# Mutational analysis of a nanobody against an ABM domain protein

The target was an ABM domain-containing protein from Actinomycetota. The site combined a helical surface, a neighbouring strand and a partly acidic loop.

Target sequence: MFVITRHTCPEQPEFLVNVKKMVAVLAKEPGFIEVLVGRSPDDAQTLVIVQKWDSIGNARRALNSGKNRMDVWPVMSSAQDEPTMFETLFEFKDGFGTDFESVLNQN

Starting nanobody (VHH): QVQLQESGGGLVQAGGSLRLSCAASGSVPSYSRTTWYRQAPGKQREWVATMKFSWLMLYASSVEGRFTLSRDNAKNTVYLQMNSLKPEDTAVYYCNLIQNGREYWGQGTQVTVSS

Co-folded model of the target and the binder:
């Protein structure tokens, strides 16, 4: 699963410092896989953070942990107010497609 | 058009608990930003807590560990559970909602904590 946040960021060097501080504490949490930070070529003030986690539960616990708050808040507070948490439904990798069963549709 | 209604305020002794509700009328996506503020007489309005994306909760240091946000999506309602209340928590509590760049405010609910 992955978390995607978009940020309008005029102060990009300072923001990237804050993102790296956040990643340093999240990387110690159960279920952390990786983070990518990108800048849009279509709007140079728009940054995206893509977090990959093994589960929704582990991502929520890590990002809401009191011990992480001082490093999470400076980054996540500026995220656009939109859907940000996604289960993986399909992955194409190394020439193979893999379908994943949706947890949200399980009744 | 969104309208907000706070409820759950009242008078409570120090150490007690209250649960505030912020009910939104209309269609409000769960990822809308909900914020609680409070204002005591003669003081500036103070940030208390924010829910982002329905799953990220952020708290002022003065309430950390005592106050908890939660959401009931079916009722379009955000709750602020206030435990271990102190006289310093006495204020009018306001709910704020941001959706699509638009800001909405409730009328406020009074919380009074007696020593």
């Amino acid at each position: 699963m992955f978390v995607i946040t978009r940020h309008t960021c005029p102060e990009q060097p300072e923001f990237l410092v804050n993102v790296k501080k956040m990643v340093a504490v999240l990387a110690k949490e159960p279920g952390f896989i990786e983070v990518l930070v990108g800048r849009s070529p279509d709007d140079a003030q728009t940054l995206v953070i893509v977090q990959k986690w093994d589960s929704i539960g582990n991502a929520r616990r890590a990002l809401n942990s009191g011990k992480n708050r001082m490093d999470v808040w400076p980054v996540m507070s500026s995220a656009q107010d939109e859907p940000t948490m996604f289960e993986t439904l399909f992955e194409f990798k190394d020439g193979f497609g893999t379908d994943f069963e949706s947890v949200l549709n399980q009744n | 058009q969104v309208q907000l209604q706070e409820s759950g305020g009242g008078l409570v002794q120090a150490g007690g608990s209250l649960r505030l509700s912020c009910a939104a009328s209309g269609s409000v996506p769960s990822y809308s930003r909900t914020t609680w503020y409070r204002q005591a007489p003669g003081k500036q309005r103070e940030w208390v807590a924010t829910m982002k994306f329905s799953w990220l909760m952020l708290y002022a240091s003065s309430v950390e560990g005592r106050f908890t946000l939660s959401r009931d999506n079916a009722k379009n309602t955000v709750y602020l559970q206030m435990n271990s209340l102190k006289p310093e928590d006495t204020a009018v509590y306001y709910c704020n909602l941001i959706q699509n760049g638009r800001e909405y405010w409730g009328q406020g609910t009074q919380v009074t904590v007696s020593s």

All structures and binding outcomes were computed, not measured. Numbering is sequential along each chain and follows no antibody scheme. Each round mutated the working design, the best nanobody up to that point.

## 1. p.Phe53Thr

The p.Phe53Thr mutation in CDR2 greatly reduced predicted binding. Phe53 had rested against target loop residues Ala79 and Thr84, whereas threonine only grazed Glu82 and Thr84. Binder Lys52 gained contact with Ala79, but this apparently could not replace the ring's broad nonpolar surface.

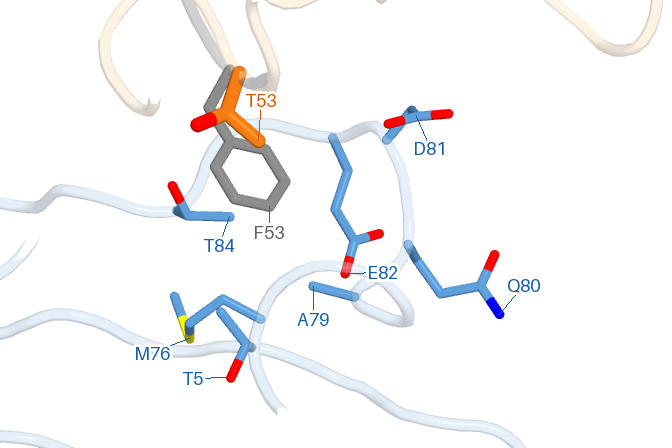
The p.Phe53Thr mutation near target Ala79, Glu82 and Thr84, with the old side chain gray, the new one orange and target residues blue. Each close-up shows one of several predicted models, with close polar atoms joined by dashes; the text counts only contacts that most of the models share.

## 2. p.Lys52Ser

For p.Lys52Ser in CDR2, predicted affinity declined. Lysine had contacted target Ser77, hydrogen-bonded to the Ala79 backbone and formed a salt bridge with Asp81. Serine merely brushed Trp73, although binder Arg33 gained a hydrogen bond to the Ser77 backbone. Serine was probably too small to fill the space.

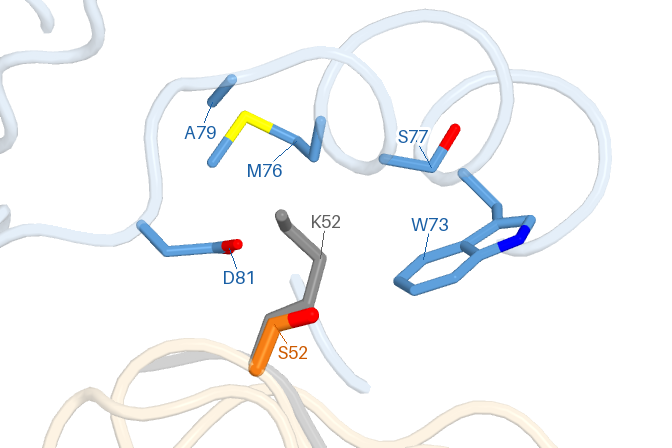
The p.Lys52Ser mutation near target Trp73, Ser77, Ala79 and Asp81.

## 3. p.Phe53Asp

With p.Phe53Asp, the target was predicted to be held far more weakly. The variant could not be placed reliably, so its contacts were unknown. Exchanging the ring for a negative charge near target Asp81 and Glu82 plausibly added repulsion to lost packing.

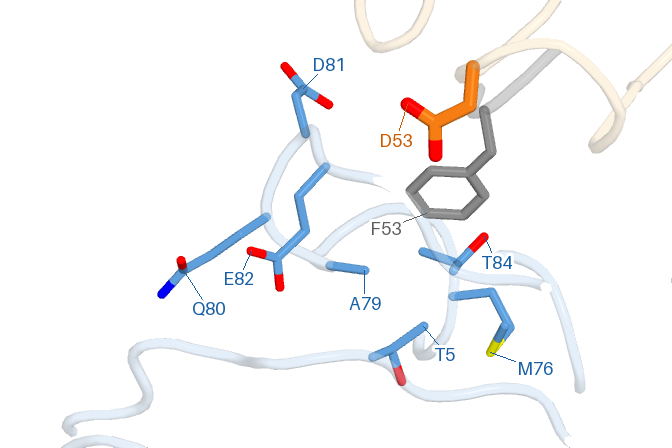
The p.Phe53Asp mutation near target Ala79, Asp81, Glu82 and Thr84.

## 4. p.Phe53Lys

The p.Phe53Lys mutation sharply reduced predicted binding. Again, no dependable binding geometry emerged. Although opposite in charge to the acidic loop, flexible lysine seemed a poor substitute for a flat ring against target Ala79 and Thr84.

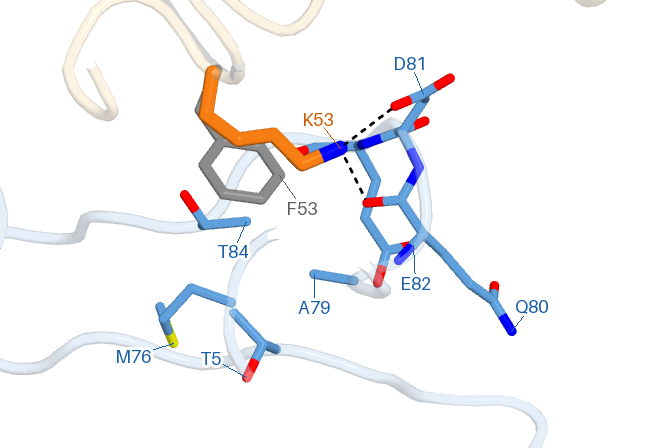
The p.Phe53Lys mutation near target Ala79, Asp81, Glu82 and Thr84.

## 5. p.Arg33Tyr

For p.Arg33Tyr in CDR1, computed affinity fell steeply. Arginine had lain against target Asp81 and formed a salt bridge with it. The variant's placement was uncertain, but neutral tyrosine could not supply that charge pairing, a likely cause of the decline.

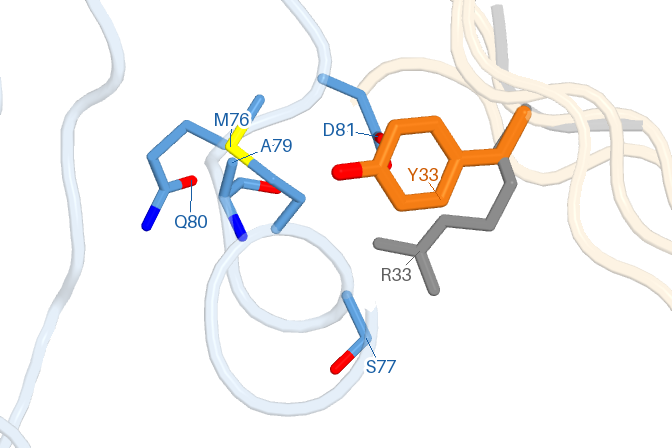
The p.Arg33Tyr variant laid onto the earlier design's pose, near target Ser77, Ala79 and Asp81.

## 6. p.Leu58Pro

With p.Leu58Pro in CDR2, the modelled hold on the target was much weaker. Leucine had touched target Trp73, and the variant had no reliable docked position. Proline restricts the backbone and lacks an amide hydrogen, so it may have distorted the segment in which binder Met57 hydrogen-bonded to target Asn64.

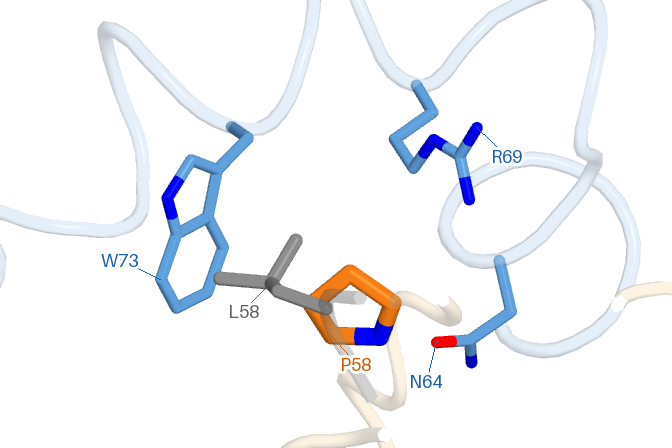
The p.Leu58Pro mutation near target Asn64, Arg69 and Trp73.

## 7. p.Tyr31Met

The p.Tyr31Met mutation in CDR1 reduced predicted binding. Both side chains lay against target Asp81, Glu82 and Pro83, so the contacts alone did not explain the result. A rigid aromatic ring may have suited Pro83 better than a flexible chain.

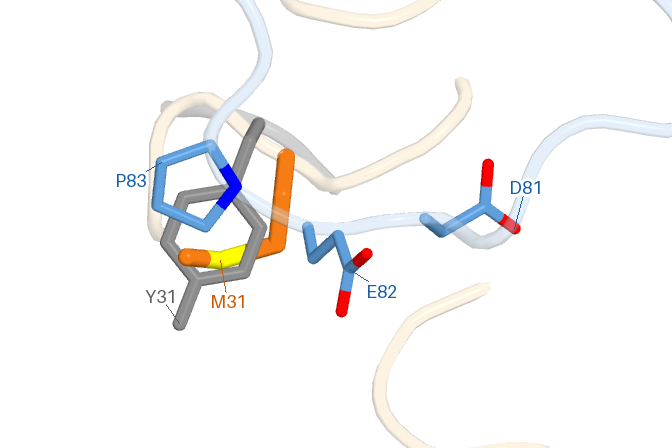
The p.Tyr31Met mutation near target Asp81, Glu82 and Pro83.

## 8. p.Trp55Ser

For p.Trp55Ser in CDR2, predicted affinity dropped sharply. Tryptophan had nestled among target Val3, Arg60, Leu63 and Met85, hydrogen-bonding to Thr84 and, through its backbone, to Asn64. The variant could not be positioned with confidence. Serine presumably left vacant this largely nonpolar space where strand, helix and loop met.

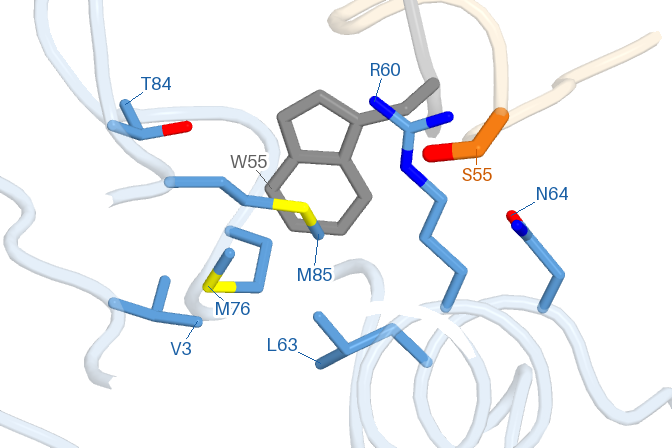
The p.Trp55Ser mutation near target Val3, Arg60, Leu63, Asn64, Thr84 and Met85.

## 9. p.Lys52Leu

With p.Lys52Leu, the target was predicted to be held more tightly. Leucine gave up lysine's bonds to target Ala79 and Asp81, but kept contact with Ser77 and reached Trp73. Binder Arg33 gained a hydrogen bond to the Ser77 backbone, and binder Leu56 met target Asn64.

Serine had also removed the charge and allowed that Arg33 bond, so nonpolar bulk against Trp73 was the likelier benefit. This variant became the working design.

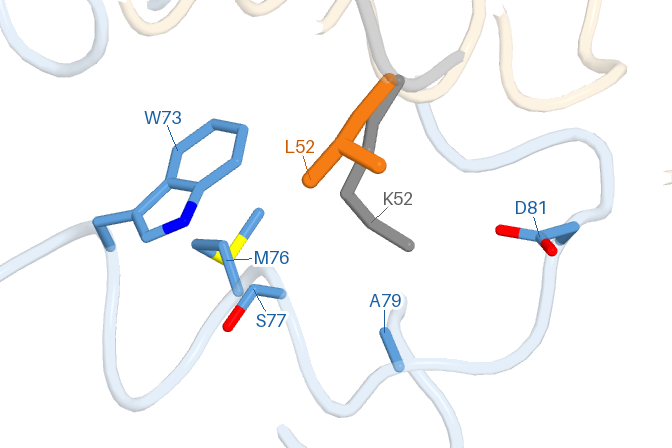
The p.Lys52Leu mutation near target Trp73, Ser77, Ala79 and Asp81.

## 10. p.Phe53Gly

The p.Phe53Gly mutation greatly reduced predicted binding. Glycine made no persistent target contact. Binder Trp55 left target Val3 and met Thr5, Ala79 and Thr84, while binder Thr50 and Leu52 lost Trp73. The Phe53 ring thus appeared to help position its neighbours as well as cover the target loop.

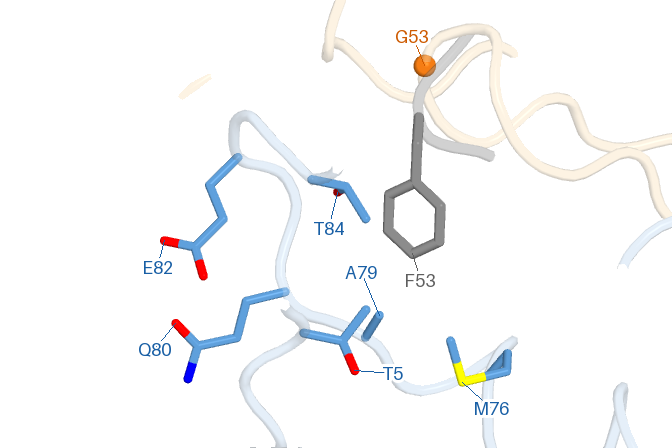
The p.Phe53Gly mutation near target Thr5, Ala79 and Thr84.

## 11. p.Leu58Gly

For p.Leu58Gly, predicted affinity improved greatly. In the working design, leucine had pressed against target Arg69 and Trp73, which glycine only skimmed. However, binder framework residue Trp47 gained contact with Trp73, Tyr59 met Arg69, and the Met57 backbone hydrogen-bonded to Arg69. Binder Trp55 lost target Met76, and Leu56 lost Asn64.

Removing the side chain probably let neighbouring residues settle against the helical surface. Glycine also allows backbone freedom that proline denies, which could explain their opposite outcomes. This variant, which retained Leu52, became the working design.

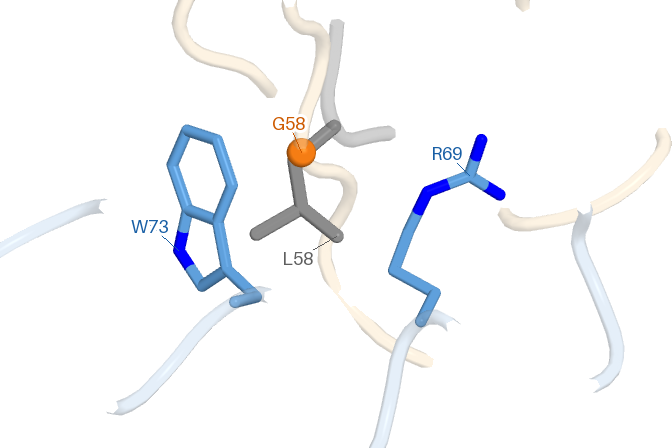
The p.Leu58Gly mutation near target Arg69 and Trp73.

## 12. p.Leu56Asn

With p.Leu56Asn in CDR2, the target was predicted to be held more weakly. Leucine had fitted against target Leu63, Trp73 and Met76. Asparagine instead hydrogen-bonded to Asn64 and the Leu63 backbone, while binder Leu52 and Trp55 picked up Met76. Polar bonds apparently did not repay the loss of leucine from this hydrophobic patch.

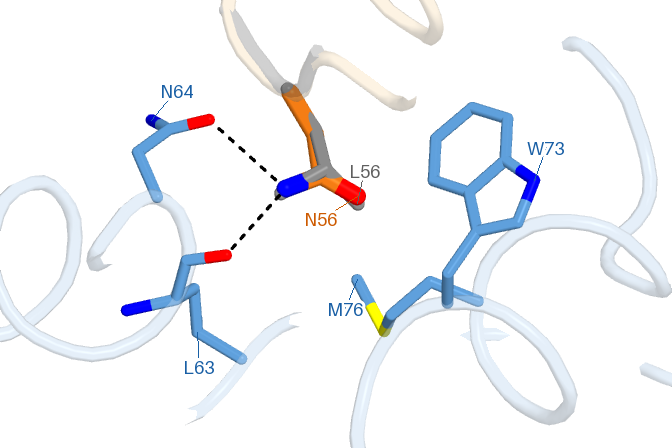
The p.Leu56Asn mutation near target Leu63, Asn64, Trp73 and Met76.

## 13. p.Tyr59Trp

The p.Tyr59Trp mutation in CDR2 reduced predicted binding. Both rings lay against target Arg69, but the hydrogen bond from the binder's Met57 backbone to Arg69 disappeared, while binder Leu56 regained target Asn64. The larger ring may have disturbed the fit around the arginine.

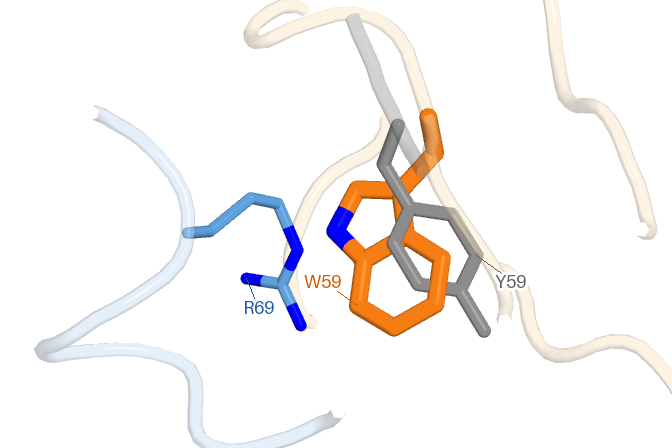
The p.Tyr59Trp mutation near target Arg69.

## 14. p.Phe53Asn

For p.Phe53Asn, computed affinity declined steeply. Asparagine hydrogen-bonded to target Thr84 and the Glu82 backbone, but lost the ring's packing against Ala79 and Thr84. Those groups could also bond to water, so the exchange probably offered little compensation.

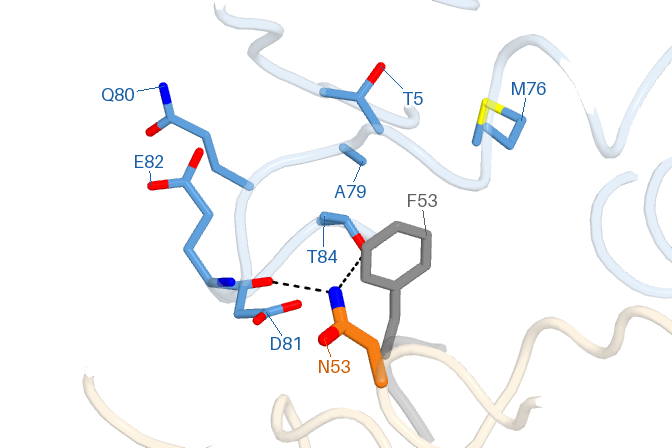
The p.Phe53Asn mutation near target Ala79, Glu82 and Thr84.

## 15. p.Thr50Tyr

With p.Thr50Tyr in CDR2, the modelled hold on the target was far weaker. Both residues touched target Trp73, and the contacts offered no clear explanation. Tyrosine may have been too bulky where binder Trp47, Leu52 and Leu56 already surrounded that ring.

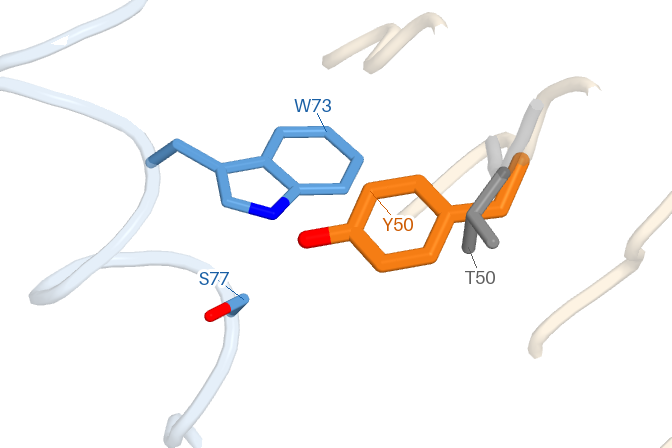
The p.Thr50Tyr mutation near target Trp73 and Ser77.

## 16. p.Phe53Arg

The p.Phe53Arg mutation greatly reduced predicted binding. Arginine kept contact with target Thr84, hydrogen-bonded to the backbones of Ala79, Gln80 and Glu82, and formed a salt bridge with Asp81. Meanwhile, binder Tyr31 and Arg33 lost packing against Asp81, and Arg33 lost its hydrogen bond to the Ala79 backbone. The new arginine seemed to compete with CDR1 for the loop while sacrificing the ring's nonpolar fit.

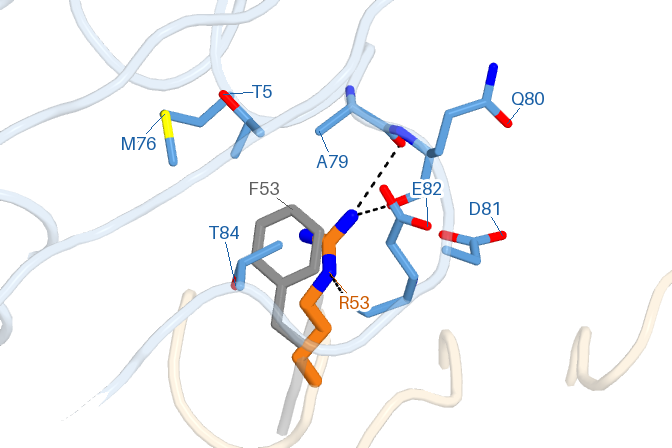
The p.Phe53Arg mutation near target Ala79, Gln80, Asp81, Glu82 and Thr84.

## Final design and site preferences

The best design carried p.Lys52Leu and p.Leu58Gly. It had a confidently modelled interface and was predicted to bind far better than the starting nanobody.

Final sequence: QVQLQESGGGLVQAGGSLRLSCAASGSVPSYSRTTWYRQAPGKQREWVATMLFSWLMGYASSVEGRFTLSRDNAKNTVYLQMNSLKPEDTAVYYCNLIQNGREYWGQGTQVTVSS

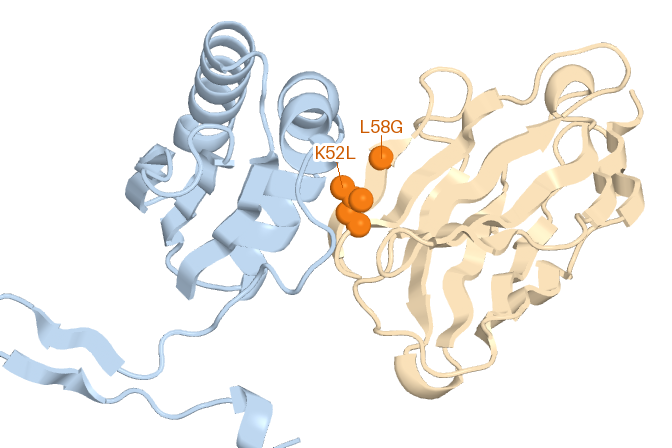
The final complex, with the target pale blue, the binder pale orange and the mutated positions 52 and 58 as orange spheres.

The predictions favored a nonpolar CDR2 core, with binder Trp55 among target Val3, Leu63 and Met85, Phe53 over Ala79 and Thr84, Leu56 against Leu63, Trp73 and Met76, and Leu52 against Trp73. Along the target's acidic loop, they favored binder Arg33 paired with Asp81 and aromatic Tyr31 beside Pro83. Near target Trp73 and Arg69, they favored compact residues at binder positions 50 and 58, threonine and glycine respectively, with Tyr59 against Arg69. Framework residues Trp47 and Glu64 contacted Trp73 and Arg69 respectively, but were not tested.

The predictions disfavored proline at binder position 58, larger side chains at 50 and 59, and small or polar replacements in the core, even when these added hydrogen bonds or a salt bridge.